The target is a polyketide cyclase/dehydrase from Halobacteriales.

Target sequence: MTLNPSETRIGELSFERTPDGPRLVVSREVDAAPAVVWNLLTDTHCWPEWGPSIVGVACEERFVRAGTRGHVRTVGGLELPFHVTECTDRRWTWRVAGVPATGHRVEPLREGCRVAFEVPPLAAAYTLVCWRALATIDQLARNA

Starting antibody Fv: VH: DVQLQESGPSLVKPSQTLSLTCSVTGDSISSKHWSWIRKFPGNRLEYMGYVPSDFSGYYNPSLKSRISITRDTSKNQYYLDLNSVTTEDTATYYCANDYFKYWGQGTLVTVSA VL: DIVLTQSPATLSVTPGNSVSLSCRASQSVEQGLHWYQQKSHESPRLLIKYGSTRESGIPSRFRGRGRGTRFRLSINSVETEDFGMYFCQQQQRNLETFGGGTKLEIK

This is the structural model for those sequences.
Amino acid sequence: MTLNPSETRIGELSFERTPDGPRLVVSREVDAAPAVVWNLLTDTHCWPEWGPSIVGVACEERFVRAGTRGHVRTVGGLELPFHVTECTDRRWTWRVAGVPATGHRVEPLREGCRVAFEVPPLAAAYTLVCWRALATIDQLARNA
Amino acid sequence: DVQLQESGPSLVKPSQTLSLTCSVTGDSISSKHWSWIRKFPGNRLEYMGYVPSDFSGYYNPSLKSRISITRDTSKNQYYLDLNSVTTEDTATYYCANDYFKYWGQGTLVTVSA
Amino acid sequence: DIVLTQSPATLSVTPGNSVSLSCRASQSVEQGLHWYQQKSHESPRLLIKYGSTRESGIPSRFRGRGRGTRFRLSINSVETEDFGMYFCQQQQRNLETFGGGTKLEIK
């Protein structure tokens, strides 16, 4: 069984060093302006739309920035505090319930952008959730 | 396309409850934030709030003791109830989606005896 | 609350000339600032979102700029259908608030 080259370019998994240490990186090319995707990633009102594990967000700030705090409600009904640790240059990171969580970034391309989630290696299974999220982000960005 | 339409009485007596319905087509109200805004005589716009989920709803603090915004997903409608109205609540009431791209036509509600 | 101060309150212009409308926020709203046009007896119409992104279907003569606390809406070569009220609105922080508006009228 041989994957079609275009199928392998839709979604990618790699291992990268990040400012927060080594991470599993799940990414996807999206045919939309980088700013459109960045607004989807940073707009807390959009998180339940593309984040399969998030059903609600309680936060006084709509668009995250470094130091933003709030709570997320998960699909299992658990309410977890979050804290945005970095938000610069089309990359933002957070801690959830005191534990380092995903990183999120947008890389401009000649046409469109690459959207990536940075997953702590101990949470490798969460890459499956991230792939679903990327597919939804792609759909939302193209429809924006 | 998304369409919103306000409905309800155009005249309400002081001390009663103002009740309005927003009917939405072209999108589901089961998620996202769906808002009520009002425009007073003199062109002042006031954000009233958005329909709460179990977790994330919001009401304007100046209205918090009097306002309720609810939804019925089976009818794809959401509602405004404003208690104990006075003549100062006379305004054109709008429903709008989260990005405020789509607004209803607006409904004038007059509060008078 | 974040107060949005729009100036001028009224702007008289001859069609074909260009104008610029101001909106100042009392504290930073990042990119969470939007511009609306409202004509008599109509609902507000979204023109510019996130400070500078023109909404689909809005003519290119409308341009927004700004981030943080200072925002401007420019209309190059004003047309007769452009007269009416213009509002800014912030969505960065609860309570979401509107500016007092600028009336654009024929000179």

The structures and the changes in binding described here all come from computation, and none has been measured.

## Variant 1: H:K32N/L:E96K

H:K32N/L:E96K alters one residue in each antibody chain. (H: and L: mark the heavy and light chains, each numbered sequentially, while residues without a prefix belong to the target.) H:K32, in CDR-H1, rests against E49 on a target helix, and L:E96, in CDR-L3, only grazes H45 and R62.

The variant is expected to be a much weaker binder than the starting design, and both mutations are dropped. It has no reliable pose from which to read new contacts. Removing a positive charge beside E49 and adding one near R62 could each be unfavorable, but their effects cannot be separated.

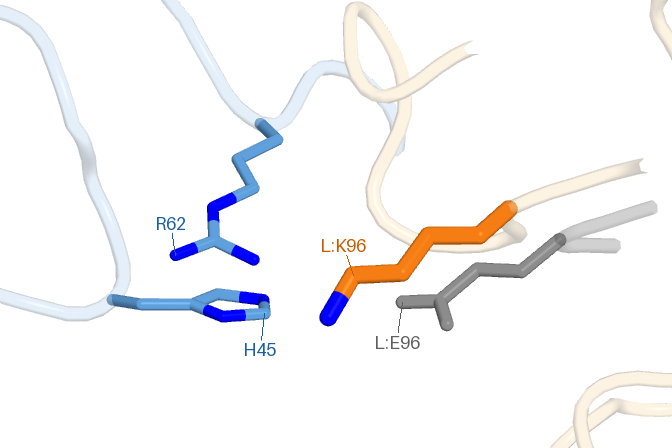
L:E96K is shown near H45 and R62, with the old side chain in gray, the new one in orange and target residues in blue. Only one of the repeated predictions is pictured each time, with dashes for its possible hydrogen bonds; some don't hold up in repeat predictions, and the text doesn't count them.

## Variant 2: L:Y50F

L:Y50F removes the hydroxyl from a CDR-L2 tyrosine that lies against N39 and F63.

Predicted binding is essentially unchanged, so the starting design stays. The phenylalanine keeps F63 but leaves N39, and the pose shifts. H:H33 now hydrogen-bonds to the backbone of H45 instead of its side chain and touches C46, H:K32 reaches the backbone of N143, and H:F55 slips off G56 and V57. The ring against F63 probably supplies most of what this position offers.

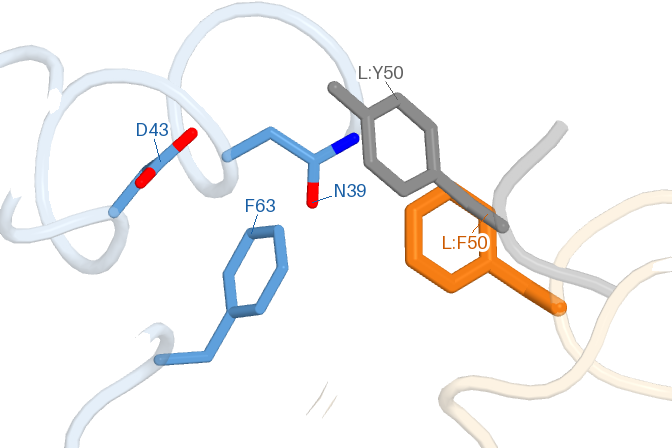
L:Y50F is shown with target residues N39, D43 and F63.

## Variant 3: H:D98L/H:Y99F

H:D98L/H:Y99F makes two neighbors in CDR-H3 more hydrophobic. H:D98 touches and hydrogen-bonds to H45 and forms a salt bridge with R62. H:Y99 only brushes D43, C46, E49 and R62.

This pair is predicted to bind far more weakly and is set aside. No dependable complex emerges. Leucine cannot accept hydrogen bonds through its side chain, so it may leave H45 and R62 without a polar partner, although the lost tyrosine hydroxyl could also contribute.

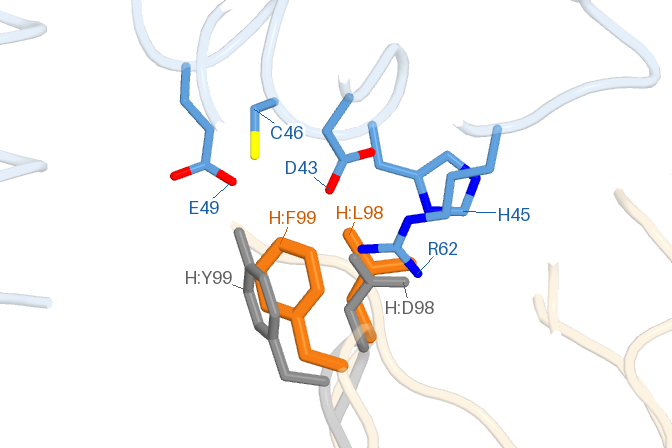
H:D98L/H:Y99F is laid onto the earlier design's pose, with D43, H45, C46, E49 and R62.

## Variant 4: H:S31K/H:H33Y

H:S31K/H:H33Y puts two larger side chains into CDR-H1. H:S31 has no consistent contact with the target, whereas H:H33 sits against H45 and hydrogen-bonds to it.

Together the mutations are expected to enhance affinity, and this becomes the best design so far. H:Y33 still lies on H45 and now hydrogen-bonds to the backbone of V57, in a target strand, while H:K31 just skims P48 and E49. Elsewhere, H:Y50 meets H45, and R62 gains a hydrogen bond from the H:D98 backbone and a salt bridge with L:E96. L:Q91 loses its packing on R62, and L:Q92 its packing on F63. A longer aromatic side chain spanning helix and strand is a plausible benefit, but the lysine may share the credit.

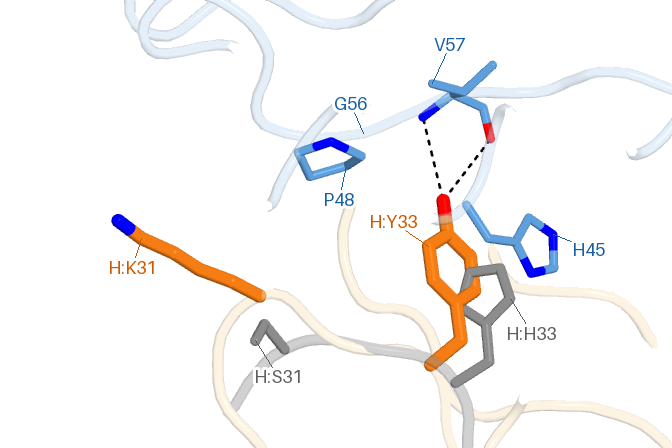
H:S31K/H:H33Y is shown with H45, P48, G56 and V57.

## Variant 5: H:Y33F/H:D98R

H:Y33F/H:D98R takes the hydroxyl from the tyrosine that links H45 to V57. It also reverses the charge of the aspartate that engages H45 and R62.

By the score, the result is far inferior to variant 4, which remains the best design so far. Its placement on the target is too uncertain to describe. A bulky arginine facing R62 would likely crowd and repel it, and phenylalanine cannot hydrogen-bond to V57, so either mutation could be involved.

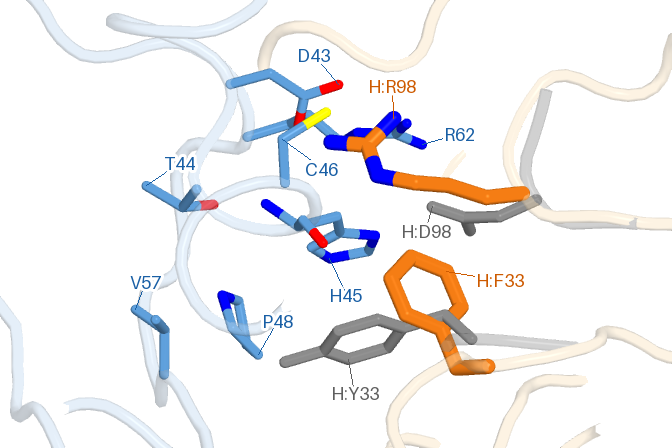
H:Y33F/H:D98R is laid onto the earlier design's pose, with nearby residues including H45, V57 and R62.

## Variant 6: L:N94D

L:N94D swaps an amide for a carboxylate in CDR-L3. L:N94 hydrogen-bonds to the backbone of C59, and its own backbone pairs with that of E60, both in a target loop.

The mutation is expected to reduce affinity and is not kept. Aspartate loses both hydrogen bonds and makes only glancing contact, though L:Q91 and L:Q92 regain their packing on R62 and F63. The likely problem is that aspartate lacks the amide's hydrogen-bond donor and brings negative charge toward E60 and E61.

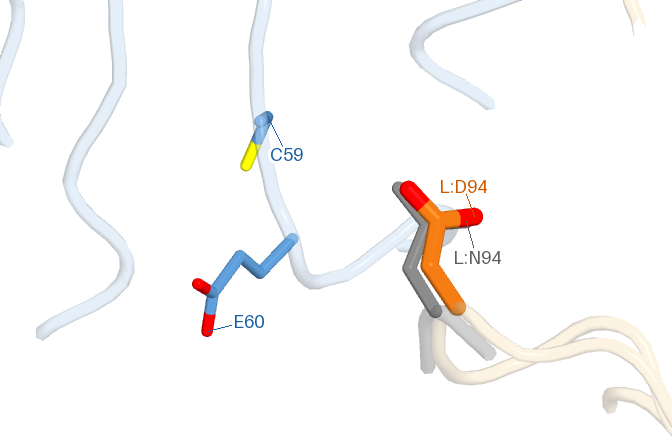
L:N94D is shown beside C59 and E60.

## Variant 7: H:Y99Q

H:Y99Q replaces a CDR-H3 tyrosine that, in the best design so far, leans on C46 and hydrogen-bonds to E49.

The predicted affinity hardly moves, and the tyrosine is retained. Glutamine makes only faint contact with D43, C46 and R62, and the H:D98 backbone loses its hydrogen bond to R62. These interactions apparently add little, a reminder that a contact seen in a model need not be an important one.

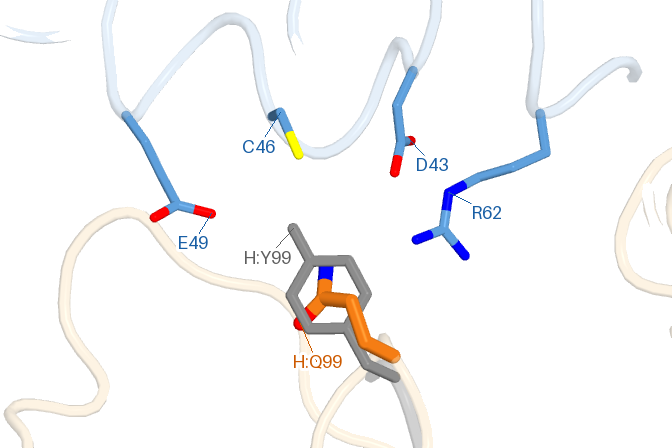
H:Y99Q is shown with D43, C46, E49 and R62.

## Variant 8: L:N94Y

L:N94Y puts an aromatic ring in place of the asparagine that hydrogen-bonds to the backbones of C59 and E60.

This variant is predicted to bind more weakly, so asparagine stays. Tyrosine preserves the backbone pairing with E60 and rests against that residue, but the bond to C59 is gone. Aspartate loses the same bond, which suggests that a small amide suits this stretch of target backbone better than charge or bulk does.

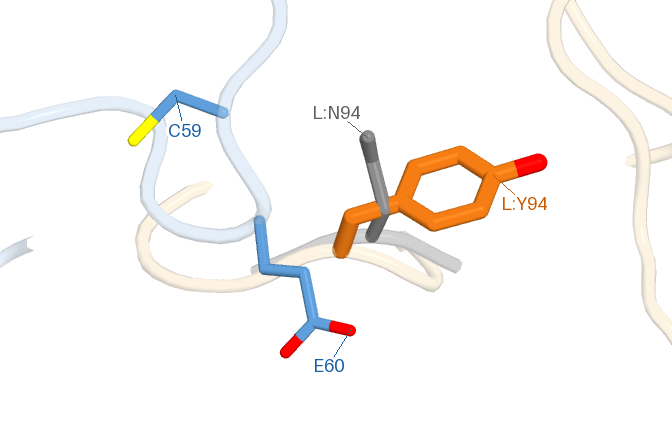
L:N94Y is shown beside C59 and E60.

## Variant 9: H:Y33L

H:Y33L substitutes a shorter, aliphatic side chain for the tyrosine that lies on H45 and reaches the V57 backbone.

The leucine version is expected to be a weaker binder and is discarded. It still touches H45 but has no bond to V57. New hydrogen bonds from L:Q31 to N39 and T42, and renewed packing of L:Q91 on R62, do not compensate. As a single mutation, this supports a role for the tyrosine itself, probably through its flat ring, its hydroxyl or both.

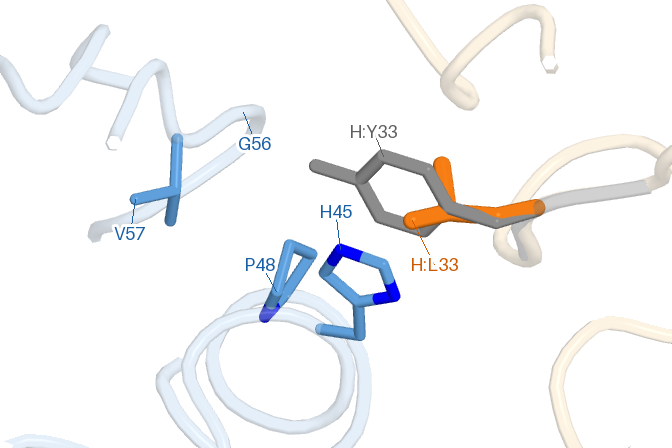
H:Y33L is shown with H45, P48, G56 and V57.

## Variant 10: H:D54G/L:Q92N

H:D54G/L:Q92N trims two side chains. H:D54, in CDR-H2, is at the edge of contact with V55 and R73. L:Q92, in CDR-L3, pairs backbone to backbone with R62 and hydrogen-bonds to the backbone of F63.

A large reduction in affinity is expected, and neither mutation is carried forward. The prediction settles on no trustworthy pose. Asparagine may be too short to reach F63, and glycine may loosen CDR-H2 while removing an acid near R73, but neither explanation is tested alone.

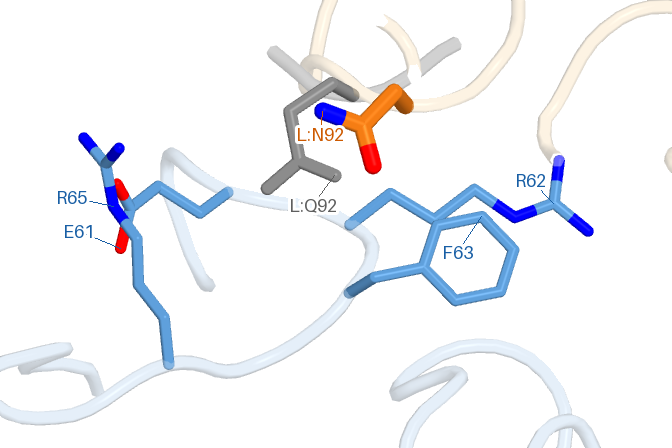
L:Q92N is shown with E61, R62, F63 and R65.

## Variant 11: H:S56F/L:Q91R

H:S56F/L:Q91R enlarges a CDR-H2 serine that has no stable target contact. It also adds positive charge in CDR-L3, where L:Q91 lightly touches R62 and F63.

The combination is inferior by the score, leaving variant 4 in place. H:F56 does settle onto V57, A58 and E79, but L:R91 lies close to the like-charged R62. H:D98 also ends up near the acidic D43, and L:Y50 comes off F63. Repulsion may outweigh the added packing, though the phenylalanine's own effect is unknown.

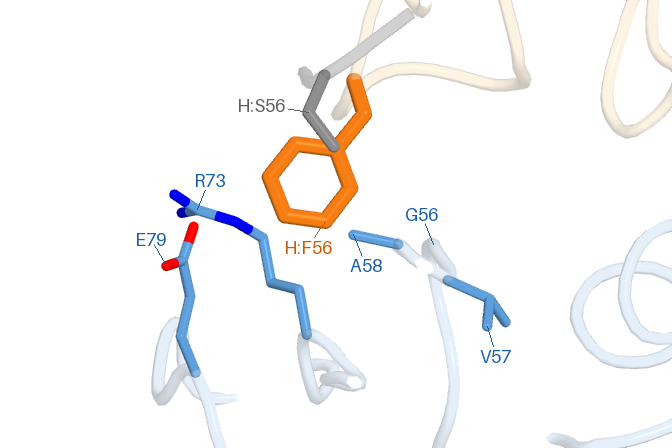
H:S56F is shown with G56, V57, A58, R73 and E79.

## Variant 12: L:Q91I

L:Q91I places a branched hydrophobic residue at the same CDR-L3 position, where glutamine only skirts R62 and F63.

The variant is predicted to bind more tightly and becomes the best design so far. L:I91 nestles against F63. Across the interface, H:F55 extends its packing to H71 and V72 and H:S56 hydrogen-bonds to the V57 backbone, while the salt bridge between L:E96 and R62 is lost. Isoleucine probably gives F63 a nonpolar partner without setting a positive charge beside R62.

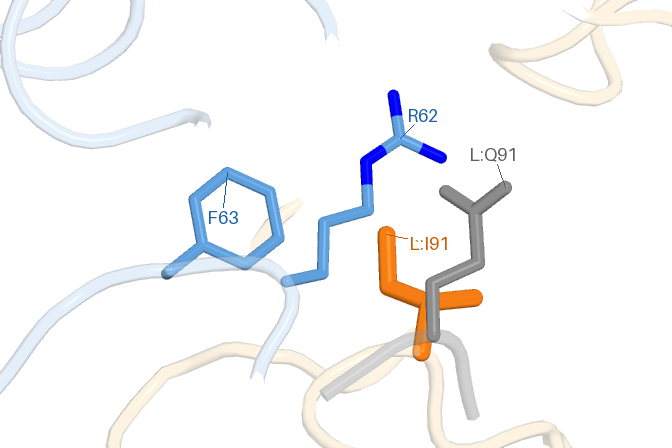
L:Q91I is shown with R62 and F63.

## Variant 13: H:P52L

H:P52L replaces a CDR-H2 proline that makes no lasting contact with the target.

With leucine, the design is expected to be a stronger binder, so it takes over as the best design so far. H:L52 reaches P48 on the target helix, and H:S56 now lies against G56. The longer side chain likely covers nonpolar surface that proline leaves unused, and freeing the backbone from the proline ring may also help the loop fit.

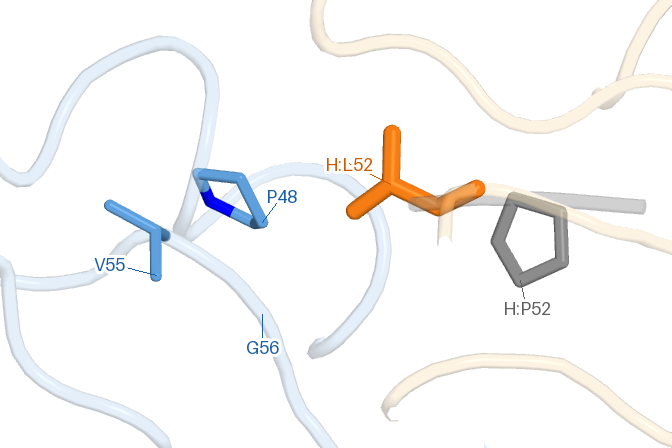
H:P52L is shown with P48, V55 and G56.

## Variant 14: H:Y33R/H:D98Y

H:Y33R/H:D98Y changes two partners of H45. In the current pose, H:Y33 packs against H45 without its earlier bond to V57. H:D98 touches H45, hydrogen-bonds to both H45 and R62, and keeps the salt bridge with R62.

Predicted binding is far weaker, and variant 13 stands. No well-defined pose is found. Tyrosine may be too large for the space between H45 and R62, and arginine replaces a ring with a flexible, charged chain, so the loss cannot be assigned to one position.

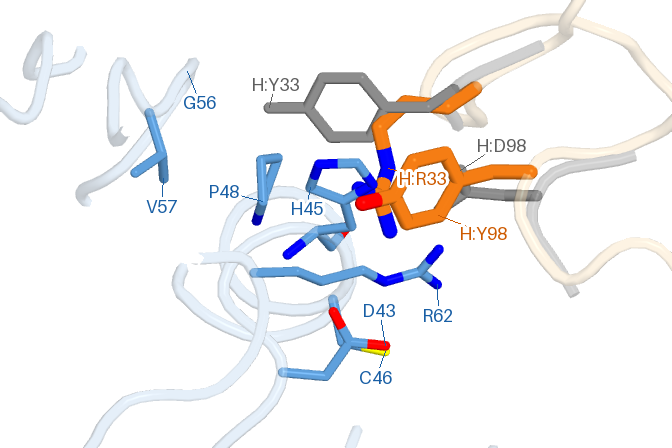
H:Y33R/H:D98Y is laid onto the earlier design's pose, with nearby residues including H45, V57 and R62.

## Variant 15: L:E30D

L:E30D shortens a CDR-L1 glutamate that rests on R65 and forms a salt bridge with it.

The two designs are about level by the score, and glutamate is kept. Aspartate maintains both the packing and the salt bridge. The long, mobile side chain of R65 can presumably accommodate either acid.

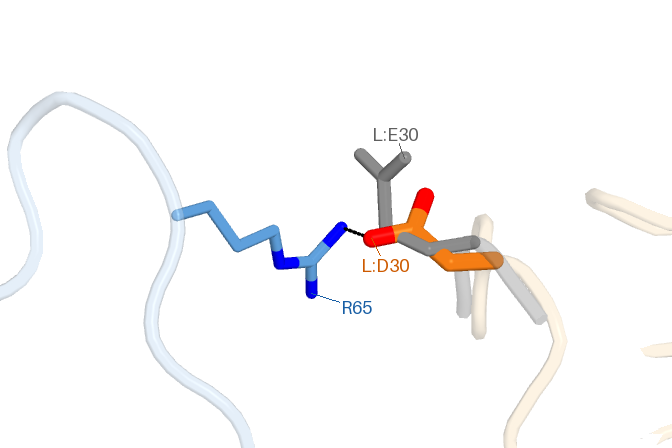
L:E30D is shown next to R65.

## Variant 16: H:D98N

H:D98N removes the charge, but keeps the size, of the aspartate that hydrogen-bonds to H45 and forms a salt bridge with R62.

No appreciable change in affinity is expected, so aspartate remains. Asparagine preserves the contacts with H45 and the backbone hydrogen bond to R62, and it replaces the salt bridge with a hydrogen bond. L:Y50 also touches N39 again. Compact shape and hydrogen bonding therefore seem to matter more here than negative charge.

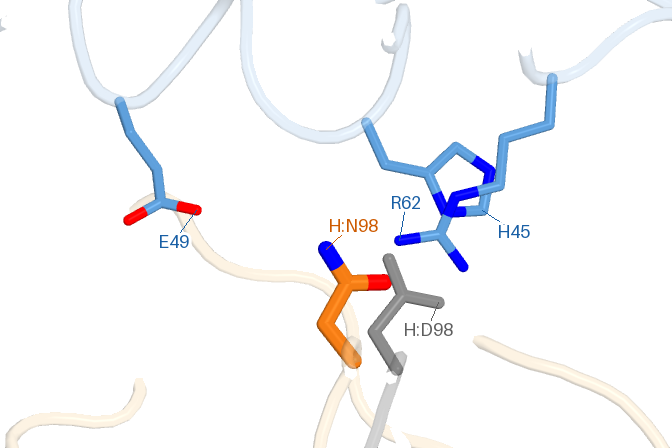
H:D98N is shown with H45, E49 and R62.

## The final design

The overall best is variant 13, which carries H:S31K/H:H33Y/H:P52L/L:Q91I. It is predicted to bind much more tightly than the starting design, and its interface is modelled with confidence.

Final sequence: VH: DVQLQESGPSLVKPSQTLSLTCSVTGDSISKKYWSWIRKFPGNRLEYMGYVLSDFSGYYNPSLKSRISITRDTSKNQYYLDLNSVTTEDTATYYCANDYFKYWGQGTLVTVSA VL: DIVLTQSPATLSVTPGNSVSLSCRASQSVEQGLHWYQQKSHESPRLLIKYGSTRESGIPSRFRGRGRGTRFRLSINSVETEDFGMYFCQQIQRNLETFGGGTKLEIK

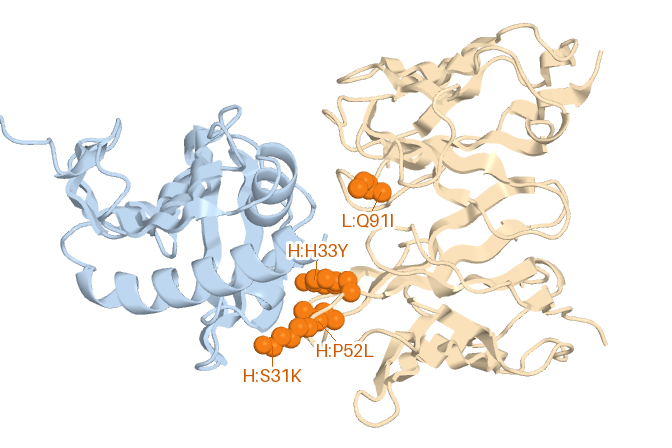
The whole final complex is shown with the target in pale blue, the binder in pale orange and the side chains that differ from the start as orange spheres.

## What the predictions favor

Around the target's H45 and R62, the predictions favor tyrosine at H:33 and a small polar residue, aspartate or asparagine, at H:98. Hydrophobic side chains are favored at H:52, where leucine meets P48, and at L:91, where isoleucine meets F63. Either tyrosine or phenylalanine at L:50 can also cover F63.

Along the target loop from C59 to R65, the favored arrangement has asparagine at L:94 and glutamine at L:92 bonding to the backbone, with either acid at L:30 facing R65. H:F55 spread across the target strands and L:R93 paired with E61 also form part of the modelled interface, but neither is varied. H:99 tolerates glutamine.

The predictions argue against leucine at H:33 and against aspartate or tyrosine at L:94. They also caution against positive charge near R62 at H:98, L:91 or L:96, against large or nonpolar residues at H:98, and against trimming H:D54 and L:Q92, although these warnings rest on paired mutations.